Q: What is the target, and where does the binder sit?

A: It is a Bacillales dihydrofolate reductase, the enzyme that reduces dihydrofolate to tetrahydrofolate. The site spans helices and loops, mixing hydrophobic side chains with lysines and arginines. All structures and binding outcomes here are computed predictions, not measurements.

Q: The target sequence is: MITLIWAMSRNGVIGRNNQLPWRLPADLKFFKANTTGKTIVMGRKTWESMGSKPLPNRHSVVMTADPSYKAEGADVVHSVEEALTYAERGELMIIGGAGVFKHFLPLADRLIVTRIEEDIEGDVFFPDFSWEDFELVHEEQGVQDEKNPYDYRFLTYERRK

The starting minibinder, of 63 residues, is: ESNKEKFKRLFDEYYKLYMAGKGNSKKAKKLEKELIELADLDPSLAQEWLIFEIDFEDGRDDQ

This is the structural model for those sequences.
């Protein structure tokens, strides 16, 4: 099972200057809950934005074209096909960035999306794809408070059979 | 040593203590305080810390 998990603004922004353009701790909790105990696949920039070290209690896989790249505490793969070998024993979580999402979208069985219900300025956008290939199967309204000052919701989509 | 270089060095050191089950040690708590102070001075440093902070807070209770 291939699952993409990300957060984006209403206008599709997923990053600005190699960072998230929002602070949303509830989304980080949701991300942890959905990825703990699983294999996570990411690109080099995403790995480096997290300090080049694995998140606790997850099996980190870094996908890069650089054959000499080393990622202590993670496995390094150089193709989608290599990354797919990790899906043989469970759910494979694709966590970004945009280029990695683009590679895995045609293969995705499930999308787990945090949508922030406002336009936010950014320089990295989630790739275009056909939402019509997926069906919304779950929606959870996020709790807005002082630490989470956005209107946001958690959306789960499954690929149509 | 820049603040970015100092942050990375201290974060690497804290991470090793946490992964060794020593996240509640006196040394780990001192490092966490320094990391927070650096992140307050330069919010761009906070991005690396934020995604781990949830795991560190939850996991320390089990150490």
């Amino acid at each position: 099972m291939i699952t993409l998990i990300w957060a984006m603004s209403r206008n599709g922004v997923i990053g600005r200057n190699n960072q998230l353009p929002w602070r949303l701790p509830a989304d980080l909790k949701f991300f942890k809950a959905n990825t703990t105990g699983k294999t996570i696949v990411m690109g080099r920039k995403t790995w480096e934005s997290m300090g080049s070290k694995p998140l606790p209690n997850r099996h980190s896989v870094v996908m890069t074209a650089d054959p000499s790249y080393k990622a202590e505490g993670a496995d390094v793969v150089h193709s989608v096909e290599e990354a797919l070998t990790y899906a043989e024993r469970g759910e494979l979580m694709i966590i970004g960035g945009a280029g990695v999402f683009k590679h895995f979208l045609p293969l995705a069985d499930r999308l787990i999306v945090t949508r922030i219900e406002e336009d936010i300025e950014g320089d990295v956008f989630f790739p275009d794809f056909s939402w019509e290939d997926f069906e919304l199967v779950h929606e959870e309204q996020g709790v807005q408070d002082e630490k989470n000052p956005y209107d946001y919701r958690f959306l789960t989509y499954e690929r149509r059979k | 040593e820049s603040n970015k270089e100092k942050f990375k060095r201290l974060f690497d050191e804290y991470y090793k203590l946490y992964m060794a089950g020593k996240g509640n040690s006196k040394k780990a708590k001192k490092l966490e305080k320094e990391l927070i102070e650096l992140a307050d001075l330069d919010p761009s440093l906070a991005q690396e810390w934020l995604i781990f902070e949830i795991d560190f807070e939850d996991g320390r209770d089990d150490q």

Each variant is built on and compared with the template, the best design so far. What does the binder substitution F11→G do?

A: F11, in helix 1, rests against target K53. The variant scores below the template. Its pose is uncertain, so new contacts cannot be described, but glycine removes the ring and may also loosen the helix.

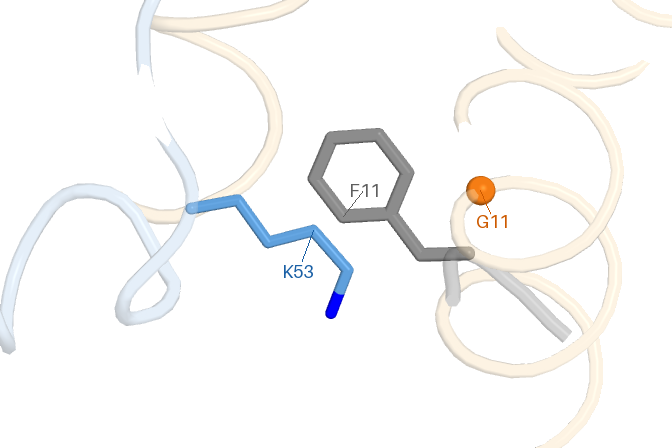
Binder F11→G beside target K53, with the old side chain gray, the new one orange and target residues blue. Each close-up shows one of several predicted models, with close polar atoms joined by dashes; some don't hold up in repeat predictions, and the text doesn't count them.

Q: What about I54→Y, in helix 3?

A: I54 touches target L28 and K29. Tyrosine scores below the template. It keeps both contacts and reaches target P25, while binder D12 settles against target K53, so the contacts do not explain the drop.

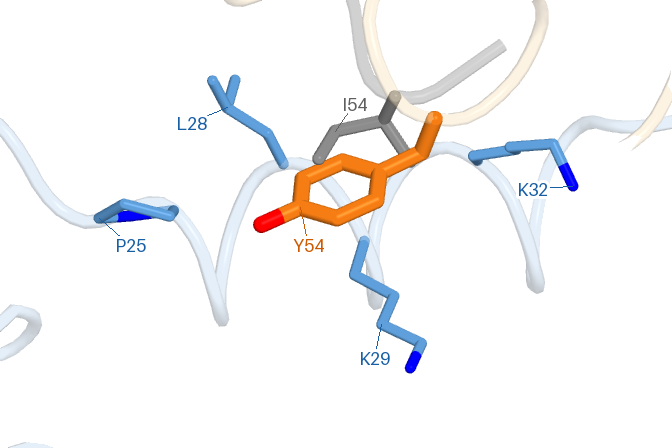
Binder I54→Y with target P25, L28, K29 and K32.

Q: And E48→G?

A: Binder E48 lies against target G51. This variant scores about level with the template, which stays. Glycine makes a backbone-to-backbone hydrogen bond with target S49, perhaps offsetting the lost side chain.

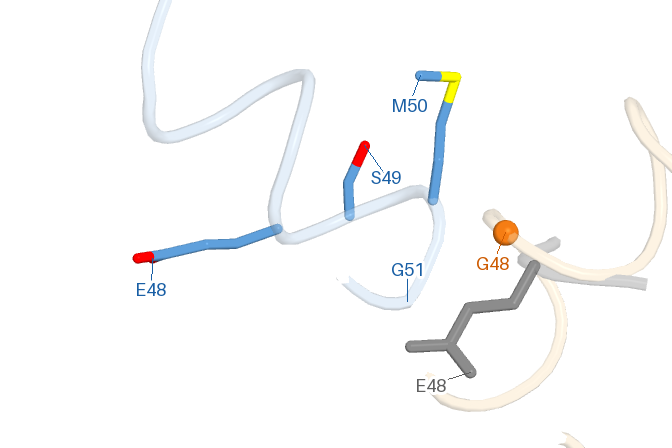
Binder E48→G with the target's own E48, S49, M50 and G51.

Q: How does D55→S fare?

A: D55 touches target K32 and P56 and forms a salt bridge with R58. The result is essentially a tie, so aspartate remains. Serine keeps P56 and hydrogen-bonds to R58, while binder D12, I54 and F56 gain packing on target K53, P25 and P56 respectively. Together these may compensate for the salt bridge.

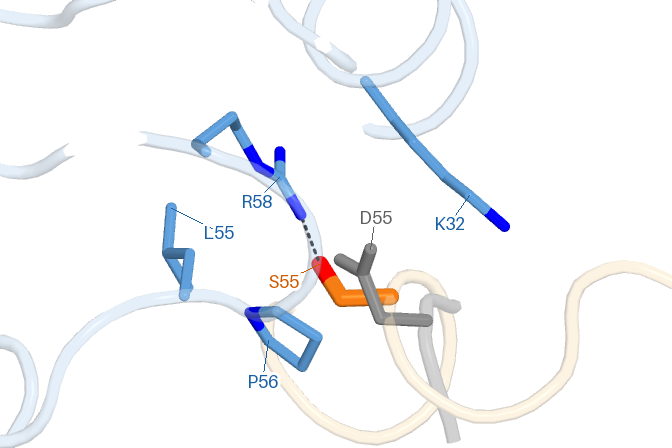
Binder D55→S with target K32, L55, P56 and R58.

Q: And D55→F?

A: It replaces the same aspartate, beside target K32, P56 and R58. The variant scores on a par with the template and is not kept. The ring lies against target F31, K32, L55 and R58, but binder Y15 loses target P54 and binder Y18 loses target P56. Gains along helix 3 plausibly cancel losses along helix 1.

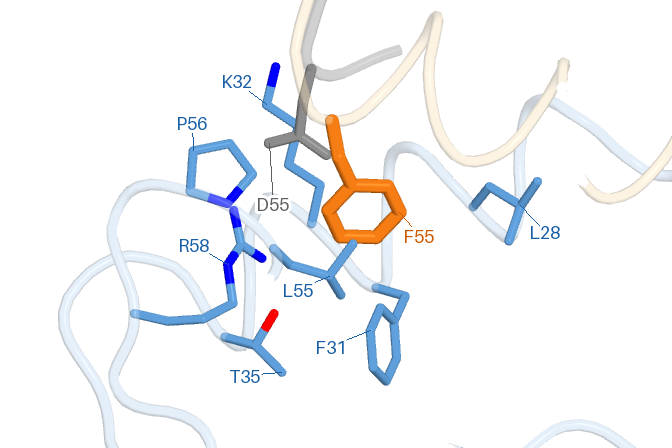
Binder D55→F with target residues including F31, K32, L55 and R58.

Q: What happens with E48→Q?

A: The binder's glutamate contacts target G51. Glutamine scores far above it, and this variant becomes the template. Q48 packs against target M50, and binder D12 gains packing on target K53. A neutral amide probably sits more comfortably beside methionine than a carboxylate does. Glycine also removes the charge, without benefit, so the side chain itself seems to matter.

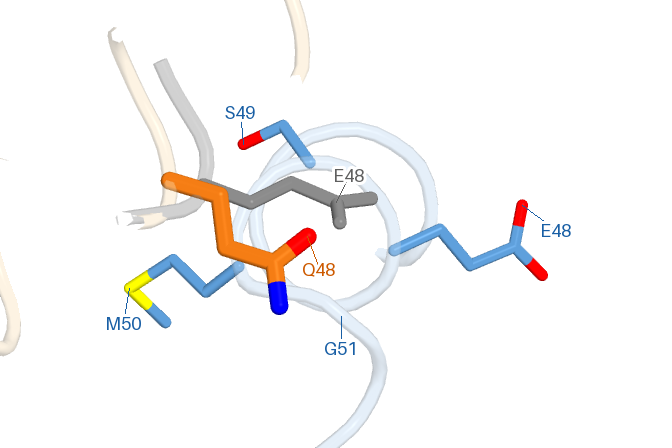
Binder E48→Q with the target's E48, S49, M50 and G51.

Q: What does F11→E do?

A: The F11 ring leans on target K53. This variant falls far below the template. Glutamate still touches K53 and adds a salt bridge, but binder D12 loses its packing there. The position may need a hydrophobic surface against the lysine's carbon chain more than another acid beside D12.

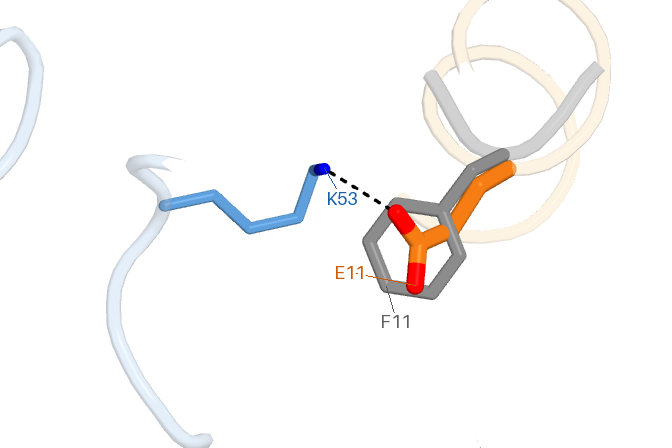
Binder F11→E beside target K53.

Q: How about D55→M?

A: D55 still pairs with target R58 and touches K32 and P56. Methionine scores about the same, leaving the template unchanged. It trades R58 for target F31, and binder I54 and F56 gain contacts. However, binder I51 loses target L55, and binder F52 loses target P54 and P56, suggesting another even exchange.

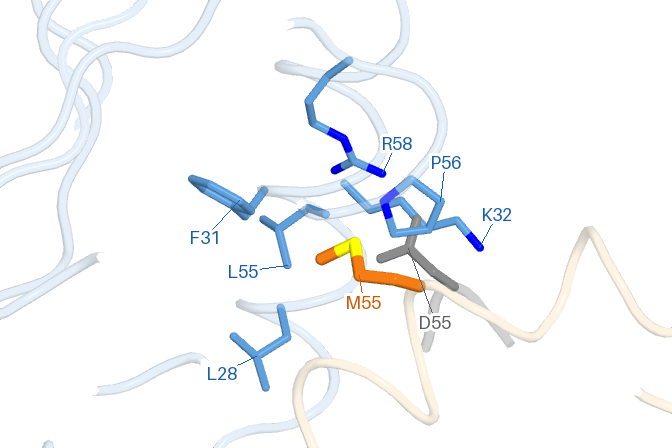
Binder D55→M with target residues including F31, K32, P56 and R58.

Q: And Q47→R?

A: Q47, in helix 3, touches target Q19 and L20 and hydrogen-bonds to the L20 backbone. Arginine comes in below the template. It touches both residues but bonds to target S49 instead. A long, positive side chain may suit this loop less than a neutral amide.

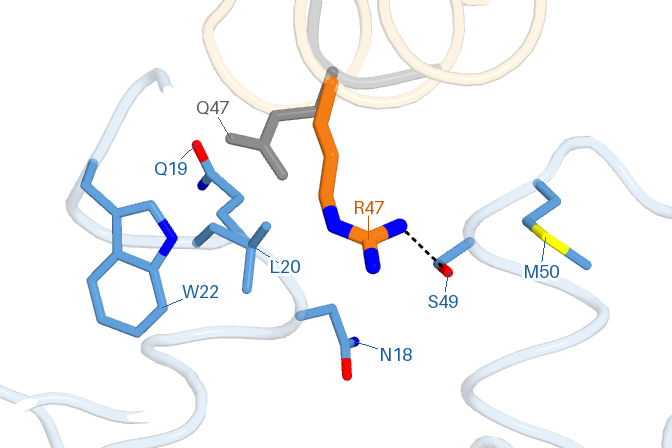
Binder Q47→R with target residues including Q19, L20 and S49.

Q: What comes of I54→H?

A: In this template, I54 contacts target L28, K29 and K32. Histidine scores above it and is carried forward with Q48. It keeps only the two lysines, and binder L50 loses target R23, so added contact is not the explanation. A compact polar ring may suit these charged surroundings better than isoleucine or the larger tyrosine.

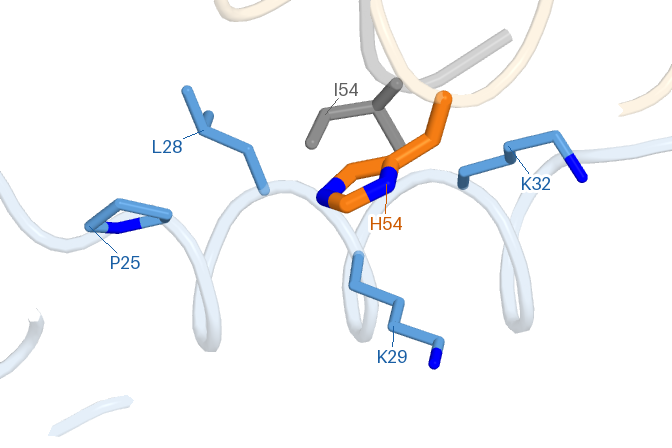
Binder I54→H with target P25, L28, K29 and K32.

Q: And D55→I?

A: D55 sits against target K32 and P56, bridging to R58. The variant scores far below the template. In a shifted pose, isoleucine meets target L28, F31 and L55, and its backbone bonds to R58. Other helix 3 contacts appear, but binder Y15, Y18 and L50 lose packing on target P54, P56 and P25 respectively. Serine, phenylalanine and methionine give up the salt bridge harmlessly on earlier templates, so isoleucine's branching near the backbone may be responsible, or its combination with H54.

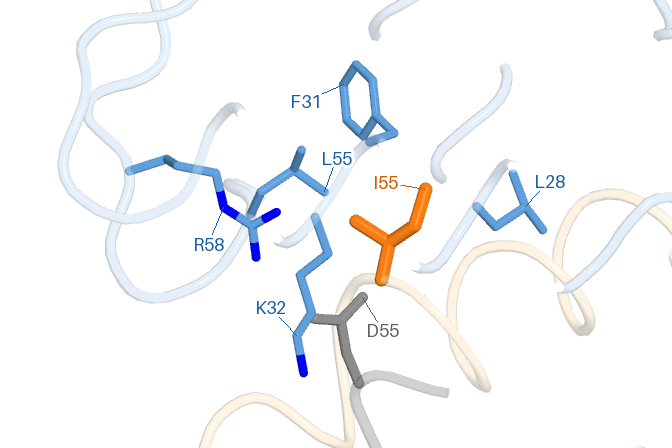
Binder D55→I, with the old binder laid onto the new pose, near target L28, F31, K32, L55 and R58.

Q: What about S44→Q?

A: S44, in helix 3, touches target Q19 and hydrogen-bonds to it through the binder backbone. The variant roughly matches the template, so serine stays. Glutamine preserves both interactions, probably because they depend little on the side chain.

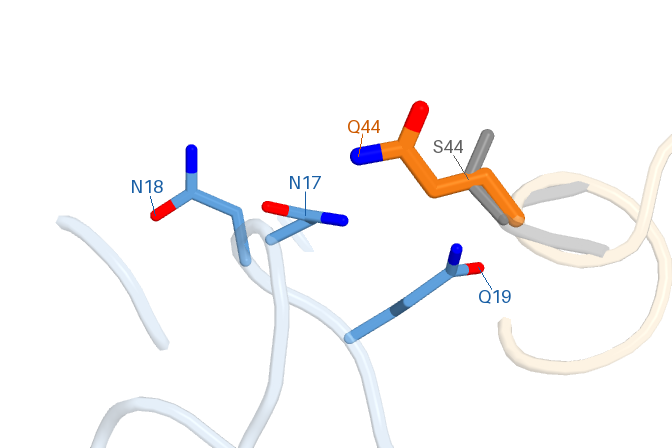
Binder S44→Q with target N17, N18 and Q19.

Q: How does Q47→N do?

A: Q47 now contacts only target L20. Asparagine scores about even and is not adopted. The shorter amide hydrogen-bonds to the L20 backbone, apparently a fair replacement for the packing.

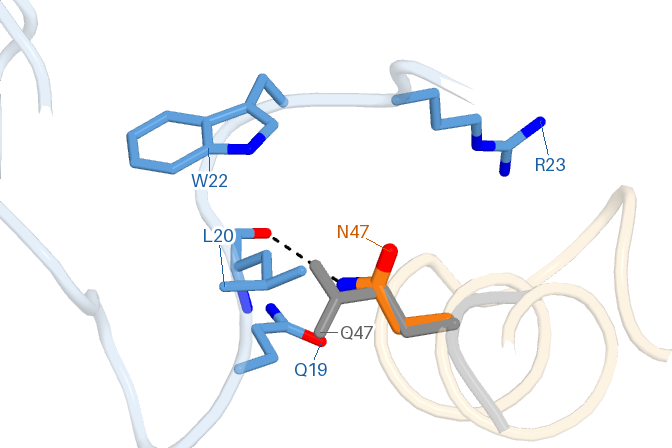
Binder Q47→N with target Q19, L20, W22 and R23.

Q: And H54→P?

A: H54 lies against target K29 and K32. Proline lands far below the template. It touches both lysines and target L28, and binder D55 gains a salt bridge with K32, but binder F52 loses target M50, K53 and P54. Lacking a backbone amide hydrogen, proline likely distorts helix 3 and displaces F52.

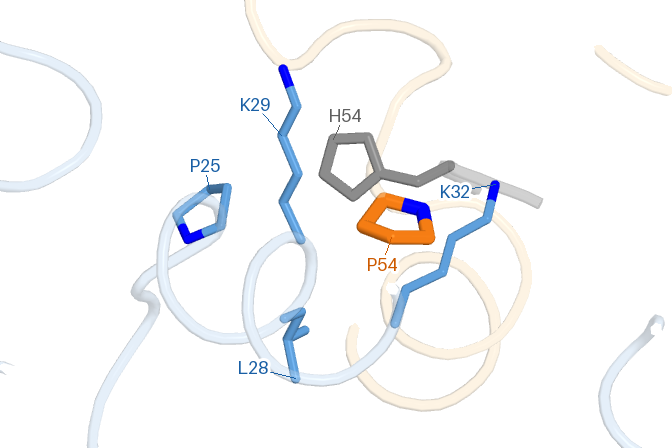
Binder H54→P with target P25, L28, K29 and K32.

Q: What happens with F11→Y?

A: F11 still rests on target K53. With tyrosine, the design scores far below the template. No reliable pose emerges, so contacts offer no explanation. The added hydroxyl may be hard to accommodate, which would fit a preference for a nonpolar ring.

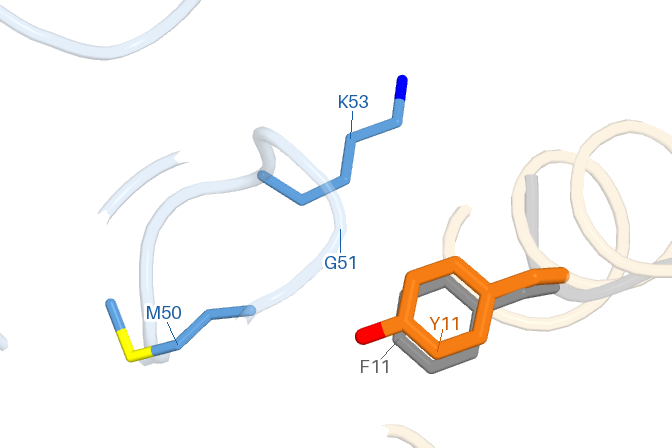
Binder F11→Y with target M50, G51 and K53.

Q: And Q47→R on the current template?

A: Here Q47 touches just target L20. Arginine again scores below the template. It only grazes target N18, Q19, L20 and S49. Binder S44 loses its hydrogen bond to Q19, and binder L50 leaves target P25 and L28, suggesting that arginine nudges this stretch of helix away.

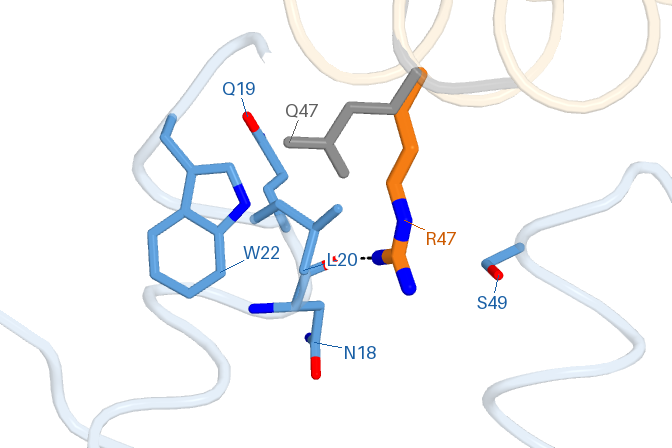
Binder Q47→R with target N18, Q19, L20, W22 and S49.

Q: Which design is best overall?

A: It is E48→Q + I54→H, which scores far above the start and has a confidently predicted interface. Its sequence is: ESNKEKFKRLFDEYYKLYMAGKGNSKKAKKLEKELIELADLDPSLAQQWLIFEHDFEDGRDDQ

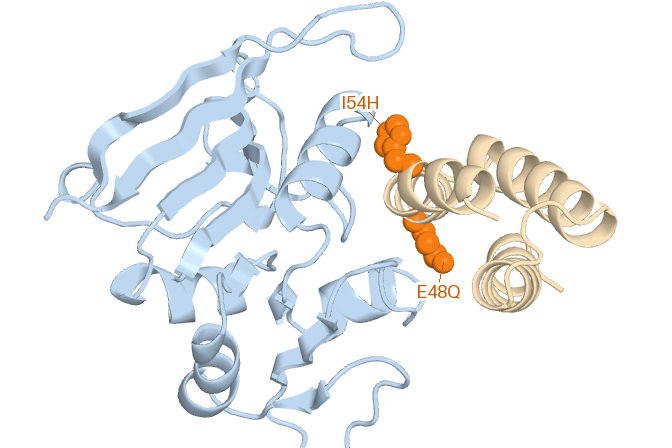
The final complex, with the target pale blue, the binder pale orange and the side chains from E48→Q + I54→H as orange spheres.

Q: What does this target want from a binder?

A: The predictions favor two helices gripping the target from M50 to R58. From helix 3, hydrophobic I51 and F52 cover target M50 and L55, with F52 also reaching K53, P54 and P56. From helix 1, F11 and acidic D12 hold target K53, while aromatic Y15 and Y18 meet the two prolines. Elsewhere, binder L50 covers target P25 and L28, and binder D58 pairs with target K32. Of these binder positions, only 11 is probed by substitution, and it prefers phenylalanine to glycine, glutamate or tyrosine.

The predicted gains come from a neutral amide at binder 48, against target M50, and histidine at binder 54, beside target K29 and K32. Binder 44 accepts serine or glutamine, and 47 takes either amide. Binder D55 pairs with target R58, although that salt bridge appears replaceable. The predictions disfavor arginine at 47, tyrosine or proline at 54, and isoleucine at 55. They also warn against judging by new contacts alone, since a local gain can come with losses elsewhere along the interface.